Shaping an antibody Fv against a DUF2007 domain

The starting design is an antibody Fv that sits with its VH against a DUF2007 domain-containing protein from Sunxiuqinia. The target sequence may cover just one domain of that protein.

Target: MVIFSGKPIDAEMINQLLNDQGIVTLISNKLMGSIAPWQVSAGGFEPVEVIINKEDQQKARELIAAFHEAE

Starting design: VH: QVQLVQSGAEVKKPGSSVKVSCKASGGNSIFLSISWVRQAPGQGLEYLGYIIAVFNEINYNEKFKGRVTITADKSTSTAYMELSSLRSEDTAVYYCARMHMEFSENVWRLDVWGQGTMVTVSS VL: DVVMTQSPLSLPVTLGQPASISCRSSQSLVLSNGNSFVNWFQQRPGQSPRRLIYKVSERYSGVPDRFSGSGSGTDFTLKISRVEAEDVGVYYCMQGRGNTATFGQGTKLEIK

Predicted complex (target, then binder):
């Protein structure tokens, strides 16, 4: 399942947060396979997806939420 | 401190649409979580829906399902609420409020509120 | 749908005296951990709502300690130990769960 989609730098931050807590992730970058860089529209396009197993969804949501509150 | 600043007042004709913006400052834009609430003149508060931007999670009050669209722009830390097929009874102040959800119990609270956006629907 | 019913709807209070506002839910708000989750807001004349209390009894930072919340299950109470002039306004209870939230009708607090 897709837990996050957004800009590469934000996806890398989410990916690292989840991996640090033992959650297996997959990164999918839609730009690498289909769209020229100049076609990415500001504000409406989220090219990088962080994908996790559905069984990890609850833990991942709690980890991401706890990280935000600590900031 | 997080602050929420909303777009200005609007006057609309019946059958049209309105889109209200809510810009958050003082926080990380990908963690934008916003609930929308309205208040008709002299009346109480009514929940419309929420967005949790980091998860692209959007939920609507069933009363407004099909007329309300809630979106967010993470790059500008801005949430939007669009209400279509406007009627005179949609005349209200529309608020955004920062939401916090406890995912383990699926309960949530509101803490910081925007200044409100008056939407007047008249022919 | 959970209905939140407030009483009284109008509450005139002498300055310096206590005030008590009731909020009742149509369904139990007890969570799996045994707690209830009810929020309270204050709306001063001409202003946006502002946070007071969450989780029945937890005051937000900056909320004076004369405000307290209590209750469980279906019955919840907001108390002001000594009403001050700045406390004039409308008070709302709220429950938020899943994709829904409901507010009480509001209680208008006035100094008599």
């Amino acid at each position: 399942m897709v837990i996050f989609s957004g800009k590469p730098i934000d996806a890398e931050m989410i990916n690292q947060l989840l991996n640090d807590q033992g959650i297996v992730t997959l990164i999918s970058n839609k730009l690498m396979g289909s769209i020229a860089p100049w076609q990415v529209s500001a504000g409406g396009f989220e090219p990088v997806e962080v994908i996790i197993n559905k069984e990890d969804q609850q833990k991942a949501r709690e980890l991401i939420a706890a990280f935000h509150e600590a900031e | 401190q997080v602050q929420l600043v909303q777009s200005g007042a609007e006057v609309k004709k019946p059958g049209s649409s309105v889109k209200v913006s809510c810009k958050a400052s003082g926080g990380n834009s990908i963690f934008l979580s916003i609930s929308w609430v309205r208040q008709a003149p002299g009346q109480g508060l009514e929940y419309l829906g929420y967005i949790i931007a980091v998860f692209n999670e959007i939920n609507y009050n069933e009363k407004f399902k099909g007329r309300v669209t809630i979106t967010a722009d993470k790059s500008t830390s801005t949430a939007y609420m669009e209400l279509s097929s406007l009627r005179s009874e949609d005349t209200a102040v529309y608020y955004c409020a920062r939401m916090h959800m406890e995912f383990s119990e699926n309960v949530w609270r509101l803490d910081v509120w925007g200044q409100g956006t008056m939407v007047t629907v008249s022919s | 749908d959970v209905v939140m019913t407030q009483s009284p709807l109008s509450l005139p209070v002498t300055l310096g005296q206590p005030a008590s506002i009731s909020c009742r839910s149509s369904q139990s708000l007890v969570l799996s951990n045994g707690n209830s989750f009810v929020n309270w807001f204050q709306q001063r004349p001409g202003q946006s709502p502002r946070r007071l209390i969450y989780k029945v009894s937890e005051r937000y930072s900056g909320v004076p300690d004369r405000f307290s919340g209590s209750g469980s299950g279906t019955d919840f109470t907001l108390k002001i130990s000594r009403v001050e002039a700045e406390d004039v306004g409308v008070y709302y209870c709220m429950q938020g769960r899943g994709n829904t939230a409901t507010f009480g009708q509001g209680t208008k607090l006035e100094i008599k």

All structures and binding changes here are computed predictions, not experimental observations. Numbering is sequential along each chain. Binder residues are marked VH or VL, and unmarked residues are the target's.

In CDR-H1, VH Ile30 rests on the target's Phe4, Asp10 and Met13, and VH Phe31 on Met13, Ile64, Phe67 and His68. In CDR-H2, VH Val54 meets Phe4 and Ile64, VH Phe55 covers Ile3, Arg61 and Ile64, and VH Glu57 forms a salt bridge with Arg61. In CDR-H3, VH Phe103 lies against Arg61 and Ala65, its backbone hydrogen-bonded to Gln58. From the framework, VH Lys74 pairs with Glu46 and hydrogen-bonds to the backbone of Ser5.

1. Does swapping VH Glu57 to Tyr and VH Arg98 to Glu favour or disfavour binding? It is predicted to disfavour binding, and the starting design stays. Tyrosine cannot keep the salt bridge to target Arg61, while the other swap reverses a charge that only grazed His68. Either could matter, but the candidate cannot be placed reliably on the target.

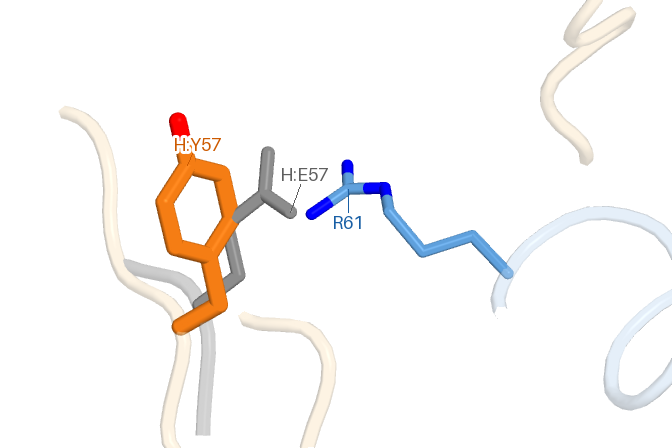
VH Glu57 to Tyr beside target Arg61, overlaid on the earlier design's pose, with the old side chain gray, the new one orange and the target blue. These views use one predicted model apiece and draw its polar contacts as dashes; the text follows the consensus of the predictions, so the two can differ.

2. What is the verdict on VH Val54 to Ile, VH His100 to Phe and VH Leu110 to Ile? Favourable: predicted binding improves, and all three are kept. VH His100 only brushed target Glu69, whereas VH Phe100 lies against His68 and Glu69. VH Ile54 keeps Phe4 but leaves Ile64, and VH position 110 has no lasting contact either way. VH Phe31 gains a backbone hydrogen bond to His68, and VH Arg109 a salt bridge to Glu69. Better coverage of this helix end may explain the gain, though no swap is tested alone.

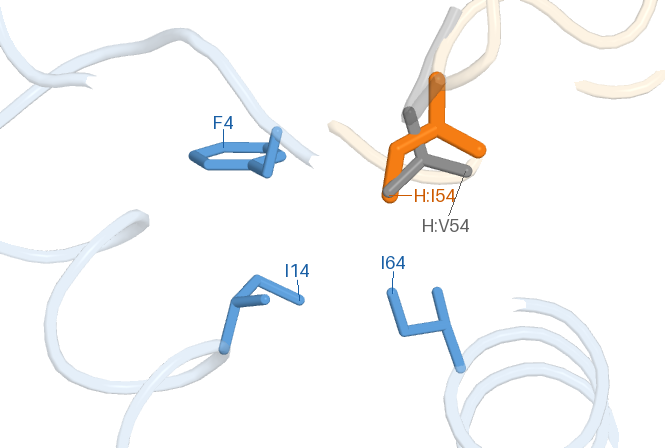
VH Val54 to Ile, with target Phe4, Ile14 and Ile64.

3. Does it hurt binding to change VH Phe103 to Tyr and VH Trp108 to Leu? No, it is predicted to help, and this becomes the best design so far. Tyrosine keeps an aromatic ring against target Arg61 and Ala65, adds Glu62 and recovers the starting backbone hydrogen bond to Gln58. A ring with a polar tip plausibly suits this charged stretch. VH position 108 makes no stable contact but could act indirectly. Meanwhile VH Phe31 gains Ile64 and loses Met13 and its bond to His68.

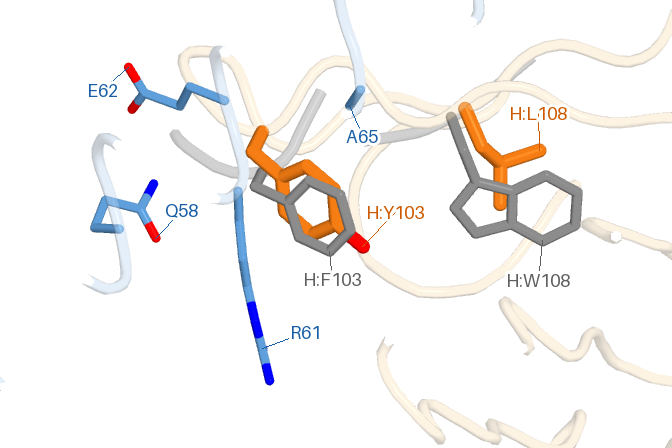
VH Phe103 to Tyr and VH Trp108 to Leu, with target Gln58, Arg61, Glu62 and Ala65.

4. Suppose VH Asn28 to Asp, VH Ser33 to Ile and VH Phe55 to Tyr are introduced. Is binding predicted to drop? Yes, sharply, so none is kept. VH Asn28 hydrogen-bonded to target Glu71, which aspartate might repel. VH Ser33 skimmed His68, where isoleucine adds bulk, and tyrosine brings a hydroxyl to the largely nonpolar contact with Ile3, Arg61 and Ile64. With no dependable pose, these remain possible causes only.

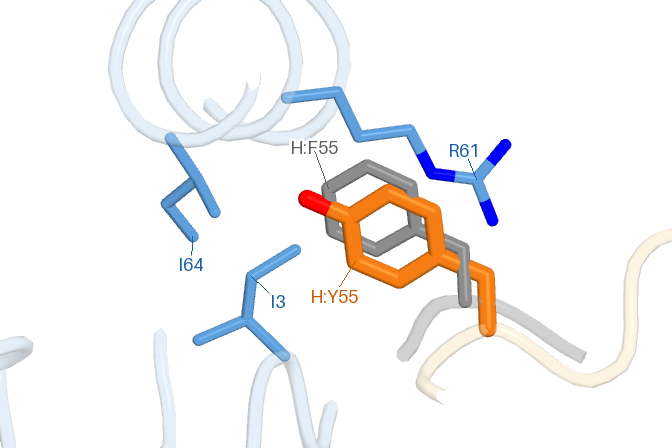
VH Phe55 to Tyr, overlaid on the earlier design's pose, with target Ile3, Arg61 and Ile64.

5. How would binding shift with VH Asn28 to Arg and VL Asn35 to Lys? It is expected to strengthen, and both swaps carry forward. Arginine replaces the hydrogen bond to target Glu71 with a salt bridge and also reaches Met13, so a long, positive side chain seems to suit this acidic chain end. VL position 35 has no settled contact before or after, although its share cannot be separated. VH Phe31 loses Ile64.

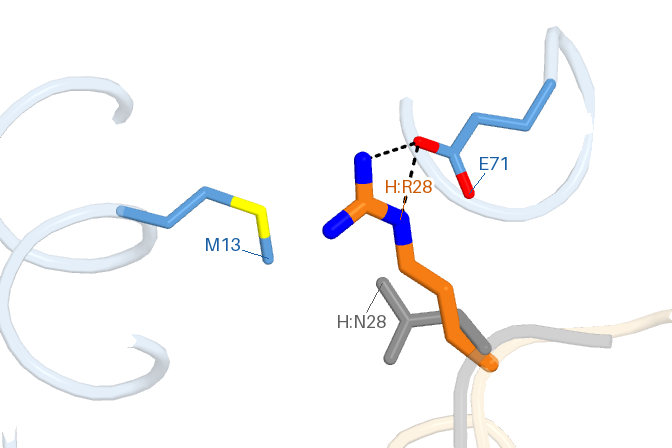
VH Asn28 to Arg, with target Met13 and Glu71.

6. What is the effect of VH Ile30 to Arg with VH Phe100 to Ser? Strongly negative, by prediction, and both are dropped. The candidate has no trustworthy pose. Arginine puts a charge where isoleucine nestled against target Phe4 and Asp10, and serine removes the ring covering His68 and Glu69. Packing may therefore suffer in two places.

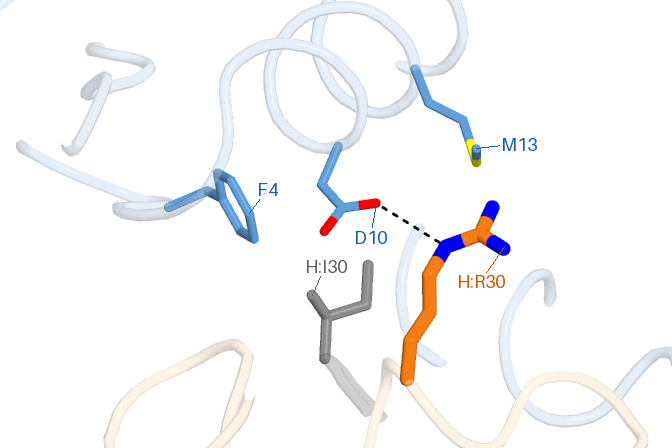
VH Ile30 to Arg, with target Phe4, Asp10 and Met13.

7. Do VH Arg28 to Ala and VH Phe31 to Gln favour or disfavour binding? They heavily disfavour modelled binding, so the best design so far stands. Alanine cannot form the salt bridge to target Glu71, and flexible, polar glutamine is probably a poor substitute for the ring against Phe67, His68 and Glu71. The new placement is too uncertain to show which loss matters more.

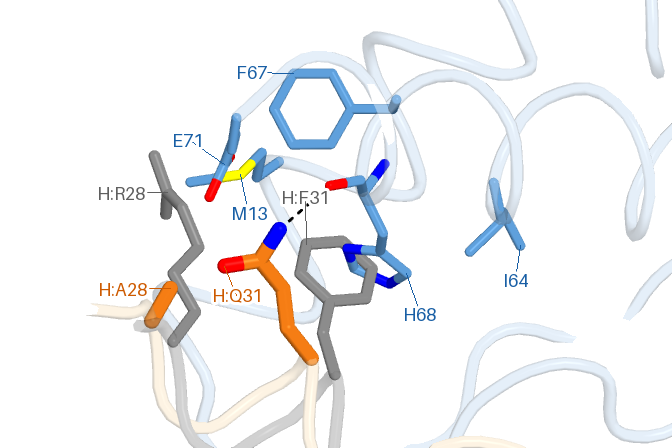
VH Phe31 to Gln and VH Arg28 to Ala, with target Met13, Ile64, Phe67, His68 and Glu71.

8. What is the verdict on VH Phe100 to Met and VH Ser104 to Asn? Unfavourable, with much weaker predicted binding, and neither is kept. No reliable pose emerges. Methionine is hydrophobic but lacks the flat face that met target His68 and Glu69, so shape may matter there. Asparagine could also crowd Glu62, which the small serine touched.

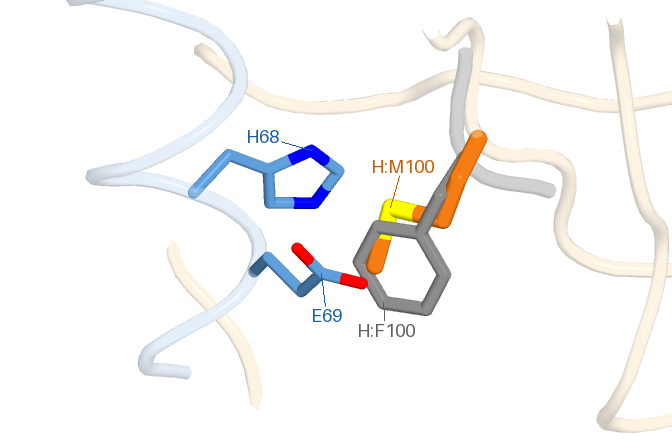
VH Phe100 to Met, with target His68 and Glu69.

9. Would VH Ile30 to Leu and VH Phe55 to Thr hurt binding? Yes, computed binding suffers badly, and the candidate is set aside. Leucine shifts the branch point of the side chain against target Phe4 and Asp10, while threonine seems too small to span Ile3, Arg61 and Ile64 as the ring did. This reasoning rests on the old contacts, since the new ones are unresolved.

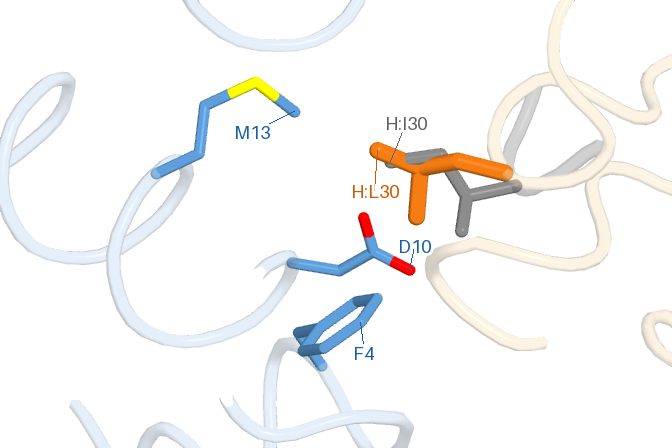
VH Ile30 to Leu, with target Phe4, Asp10 and Met13.

10. Assume VH Glu102 to Asp and VL Asn33 to Ser are made. Is binding predicted to drop? No, it is predicted to rise, and both join the best design so far. Neither position holds a lasting target contact before or after. VH Arg109 now also packs against target Glu69, perhaps through a shift in CDR-H3, but the contacts do not clearly explain the gain.

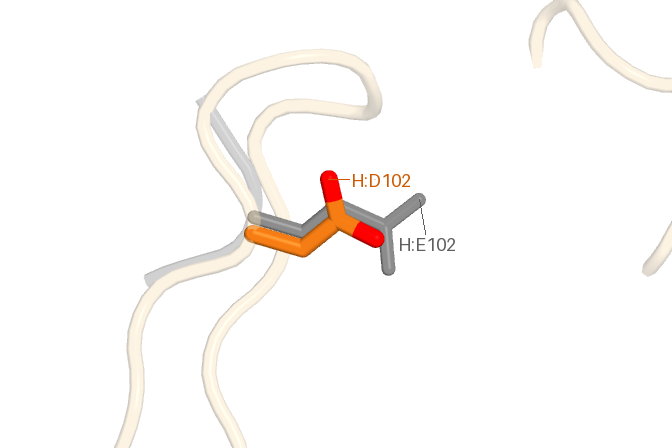
VH Glu102 to Asp, with no target residue near enough to draw.

11. How would binding shift with VH Phe55 to Gln and VH Tyr103 to Ile? It is expected to weaken greatly, so both are discarded. Glutamine touches and hydrogen-bonds to target Arg61 but abandons Ile3 and Ile64. Isoleucine keeps Arg61 and Glu62 but loses Ala65 and the backbone bond to Gln58. Elsewhere, VH Ile54 gains Ile64 and VH Glu57 regains its bridge to Arg61, while VH Lys74 loses its bridge to Glu46. The new contacts apparently cannot repay what is lost with the two rings.

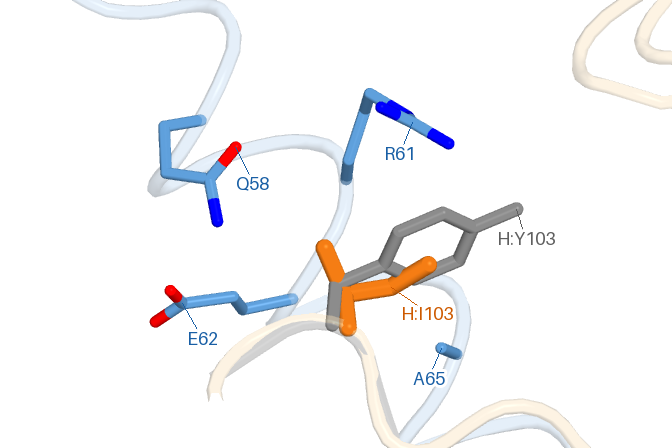
VH Tyr103 to Ile, with target Gln58, Arg61, Glu62 and Ala65.

12. What is the effect of VH Ile30 to Arg with VH Ile54 to Phe? The predicted effect is strongly negative, and neither carries forward. Arginine leaves target Phe4 and Asp10 for Met13 and a salt bridge to Glu71, while VH Arg28 loses Met13. Phenylalanine keeps Phe4 and adds Ile14 and Ile64, and VH Glu57 pairs with Arg61. These added contacts do not explain the drop. Possibly the two arginines compete, or the larger ring strains the fit.

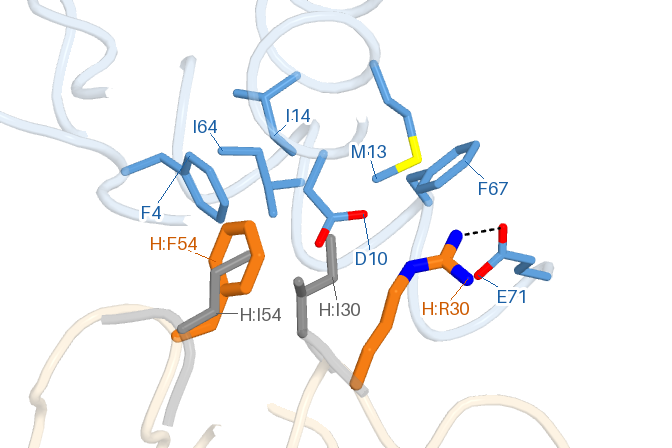
VH Ile30 to Arg and VH Ile54 to Phe, with target Phe4, Asp10, Met13, Ile14, Ile64, Phe67 and Glu71.

13. Is binding favoured or disfavoured by VH Phe31 to His and VH Phe55 to Lys? It is predicted to be strongly disfavoured, and both phenylalanines stay. Histidine offers a smaller, more polar ring to target Met13, Phe67, His68 and Glu71. Lysine brings a positive charge beside Arg61 and the nonpolar Ile3 and Ile64. Both plausibly spoil hydrophobic packing, though no firm pose confirms it.

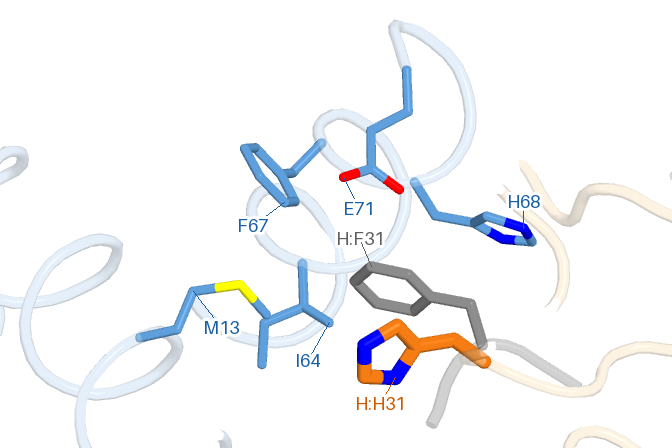
VH Phe31 to His, overlaid on the earlier design's pose, with target Met13, Ile64, Phe67, His68 and Glu71.

14. What is the verdict on VH Phe100 to Met and VH Tyr103 to Pro? Very unfavourable for modelled binding, so neither is adopted. CDR-H3 gives up one ring against target His68 and Glu69 and another against Arg61, Glu62 and Ala65. Proline may also distort the backbone that bonded to Gln58. Where this candidate would sit is unclear.

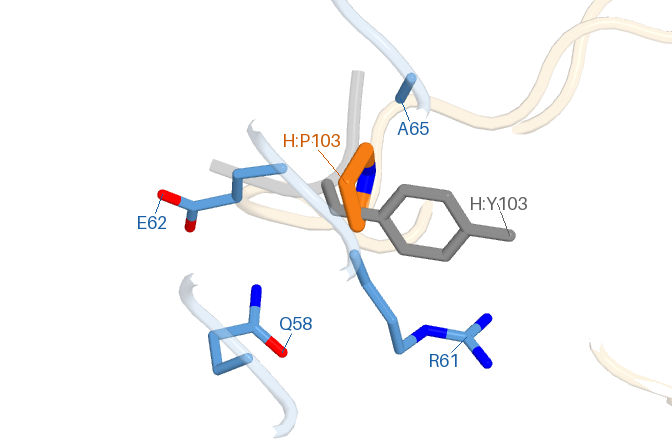
VH Tyr103 to Pro, with target Gln58, Arg61, Glu62 and Ala65.

15. Does it hurt binding to change VH Glu105 to Gly and VH Leu108 to Trp? No, the prediction is essentially neutral, and the best design so far is unchanged. Neither position steadily engages the target in either form, though VH Phe31 regains Ile64. Tolerance of the restored tryptophan hints that VH Tyr103 mattered more in candidate 3, but the accompanying glycine leaves this unproven.

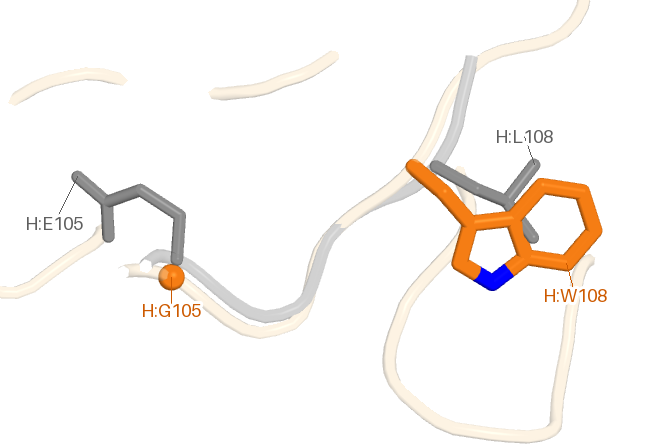
VH Glu105 to Gly and VH Leu108 to Trp, with no target residue near enough to draw.

16. Suppose VH Phe100 to Val and VH Ser104 to Asp are introduced. Is binding predicted to drop? Yes, steeply, and both are left out. Valine probably covers target His68 and Glu69 less well than the ring, and aspartate could repel Glu62, which serine touched. The candidate has no convincing placement against which to check either idea.

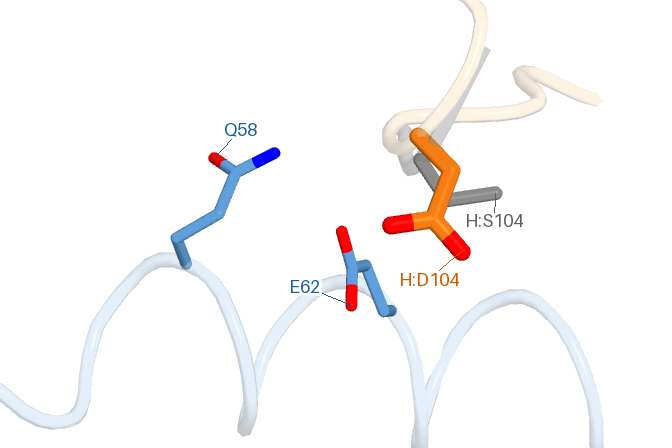
VH Ser104 to Asp, with target Gln58 and Glu62.

The best design overall is candidate 10, which also carries the swaps from candidates 2, 3 and 5. It is predicted to bind far better than the start, and its interface is modelled with confidence.

Final design: VH: QVQLVQSGAEVKKPGSSVKVSCKASGGRSIFLSISWVRQAPGQGLEYLGYIIAIFNEINYNEKFKGRVTITADKSTSTAYMELSSLRSEDTAVYYCARMFMDYSENVLRIDVWGQGTMVTVSS VL: DVVMTQSPLSLPVTLGQPASISCRSSQSLVLSSGKSFVNWFQQRPGQSPRRLIYKVSERYSGVPDRFSGSGSGTDFTLKISRVEAEDVGVYYCMQGRGNTATFGQGTKLEIK

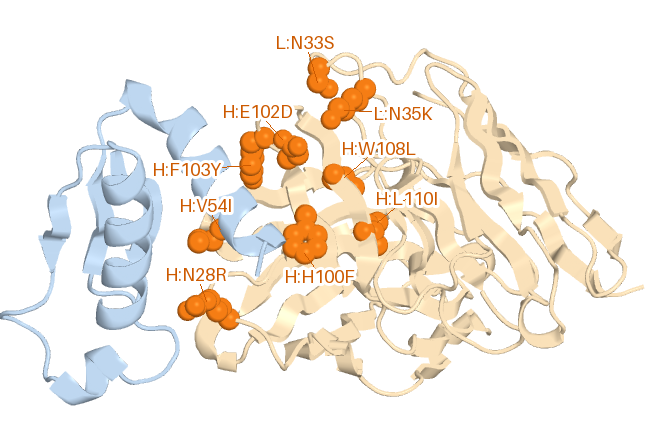
The whole final complex, with the target pale blue, the binder pale orange and side chains that differ from the start as orange spheres.

For this target, the predictions favour aromatic side chains along the helix running from Gln58 to Glu69. VH Phe31 covers Phe67, His68 and nearby Met13, VH Phe55 spans Arg61, Ile64 and the strand residue Ile3, VH Phe100 meets His68 and Glu69, and VH Tyr103 lies across Arg61, Glu62 and Ala65. Against Phe4, they favour the branched aliphatic VH Ile30 and VH Ile54.

Around this core, the favoured design answers acidic residues with positive ones: VH Arg28 with Glu71, VH Arg109 with Glu69 and VH Lys74 with Glu46. Small polar residues complete the rim, with VH Ser104 against Glu62 and VH Ser75 hydrogen-bonded to the backbone of Gly43.

The predictions argue against replacing the core rings with smaller, charged or aliphatic side chains, placing arginine at VH position 30, or adding acids beside Glu62 and Glu71. Because every candidate combines swaps, each preference for a single position remains an inference.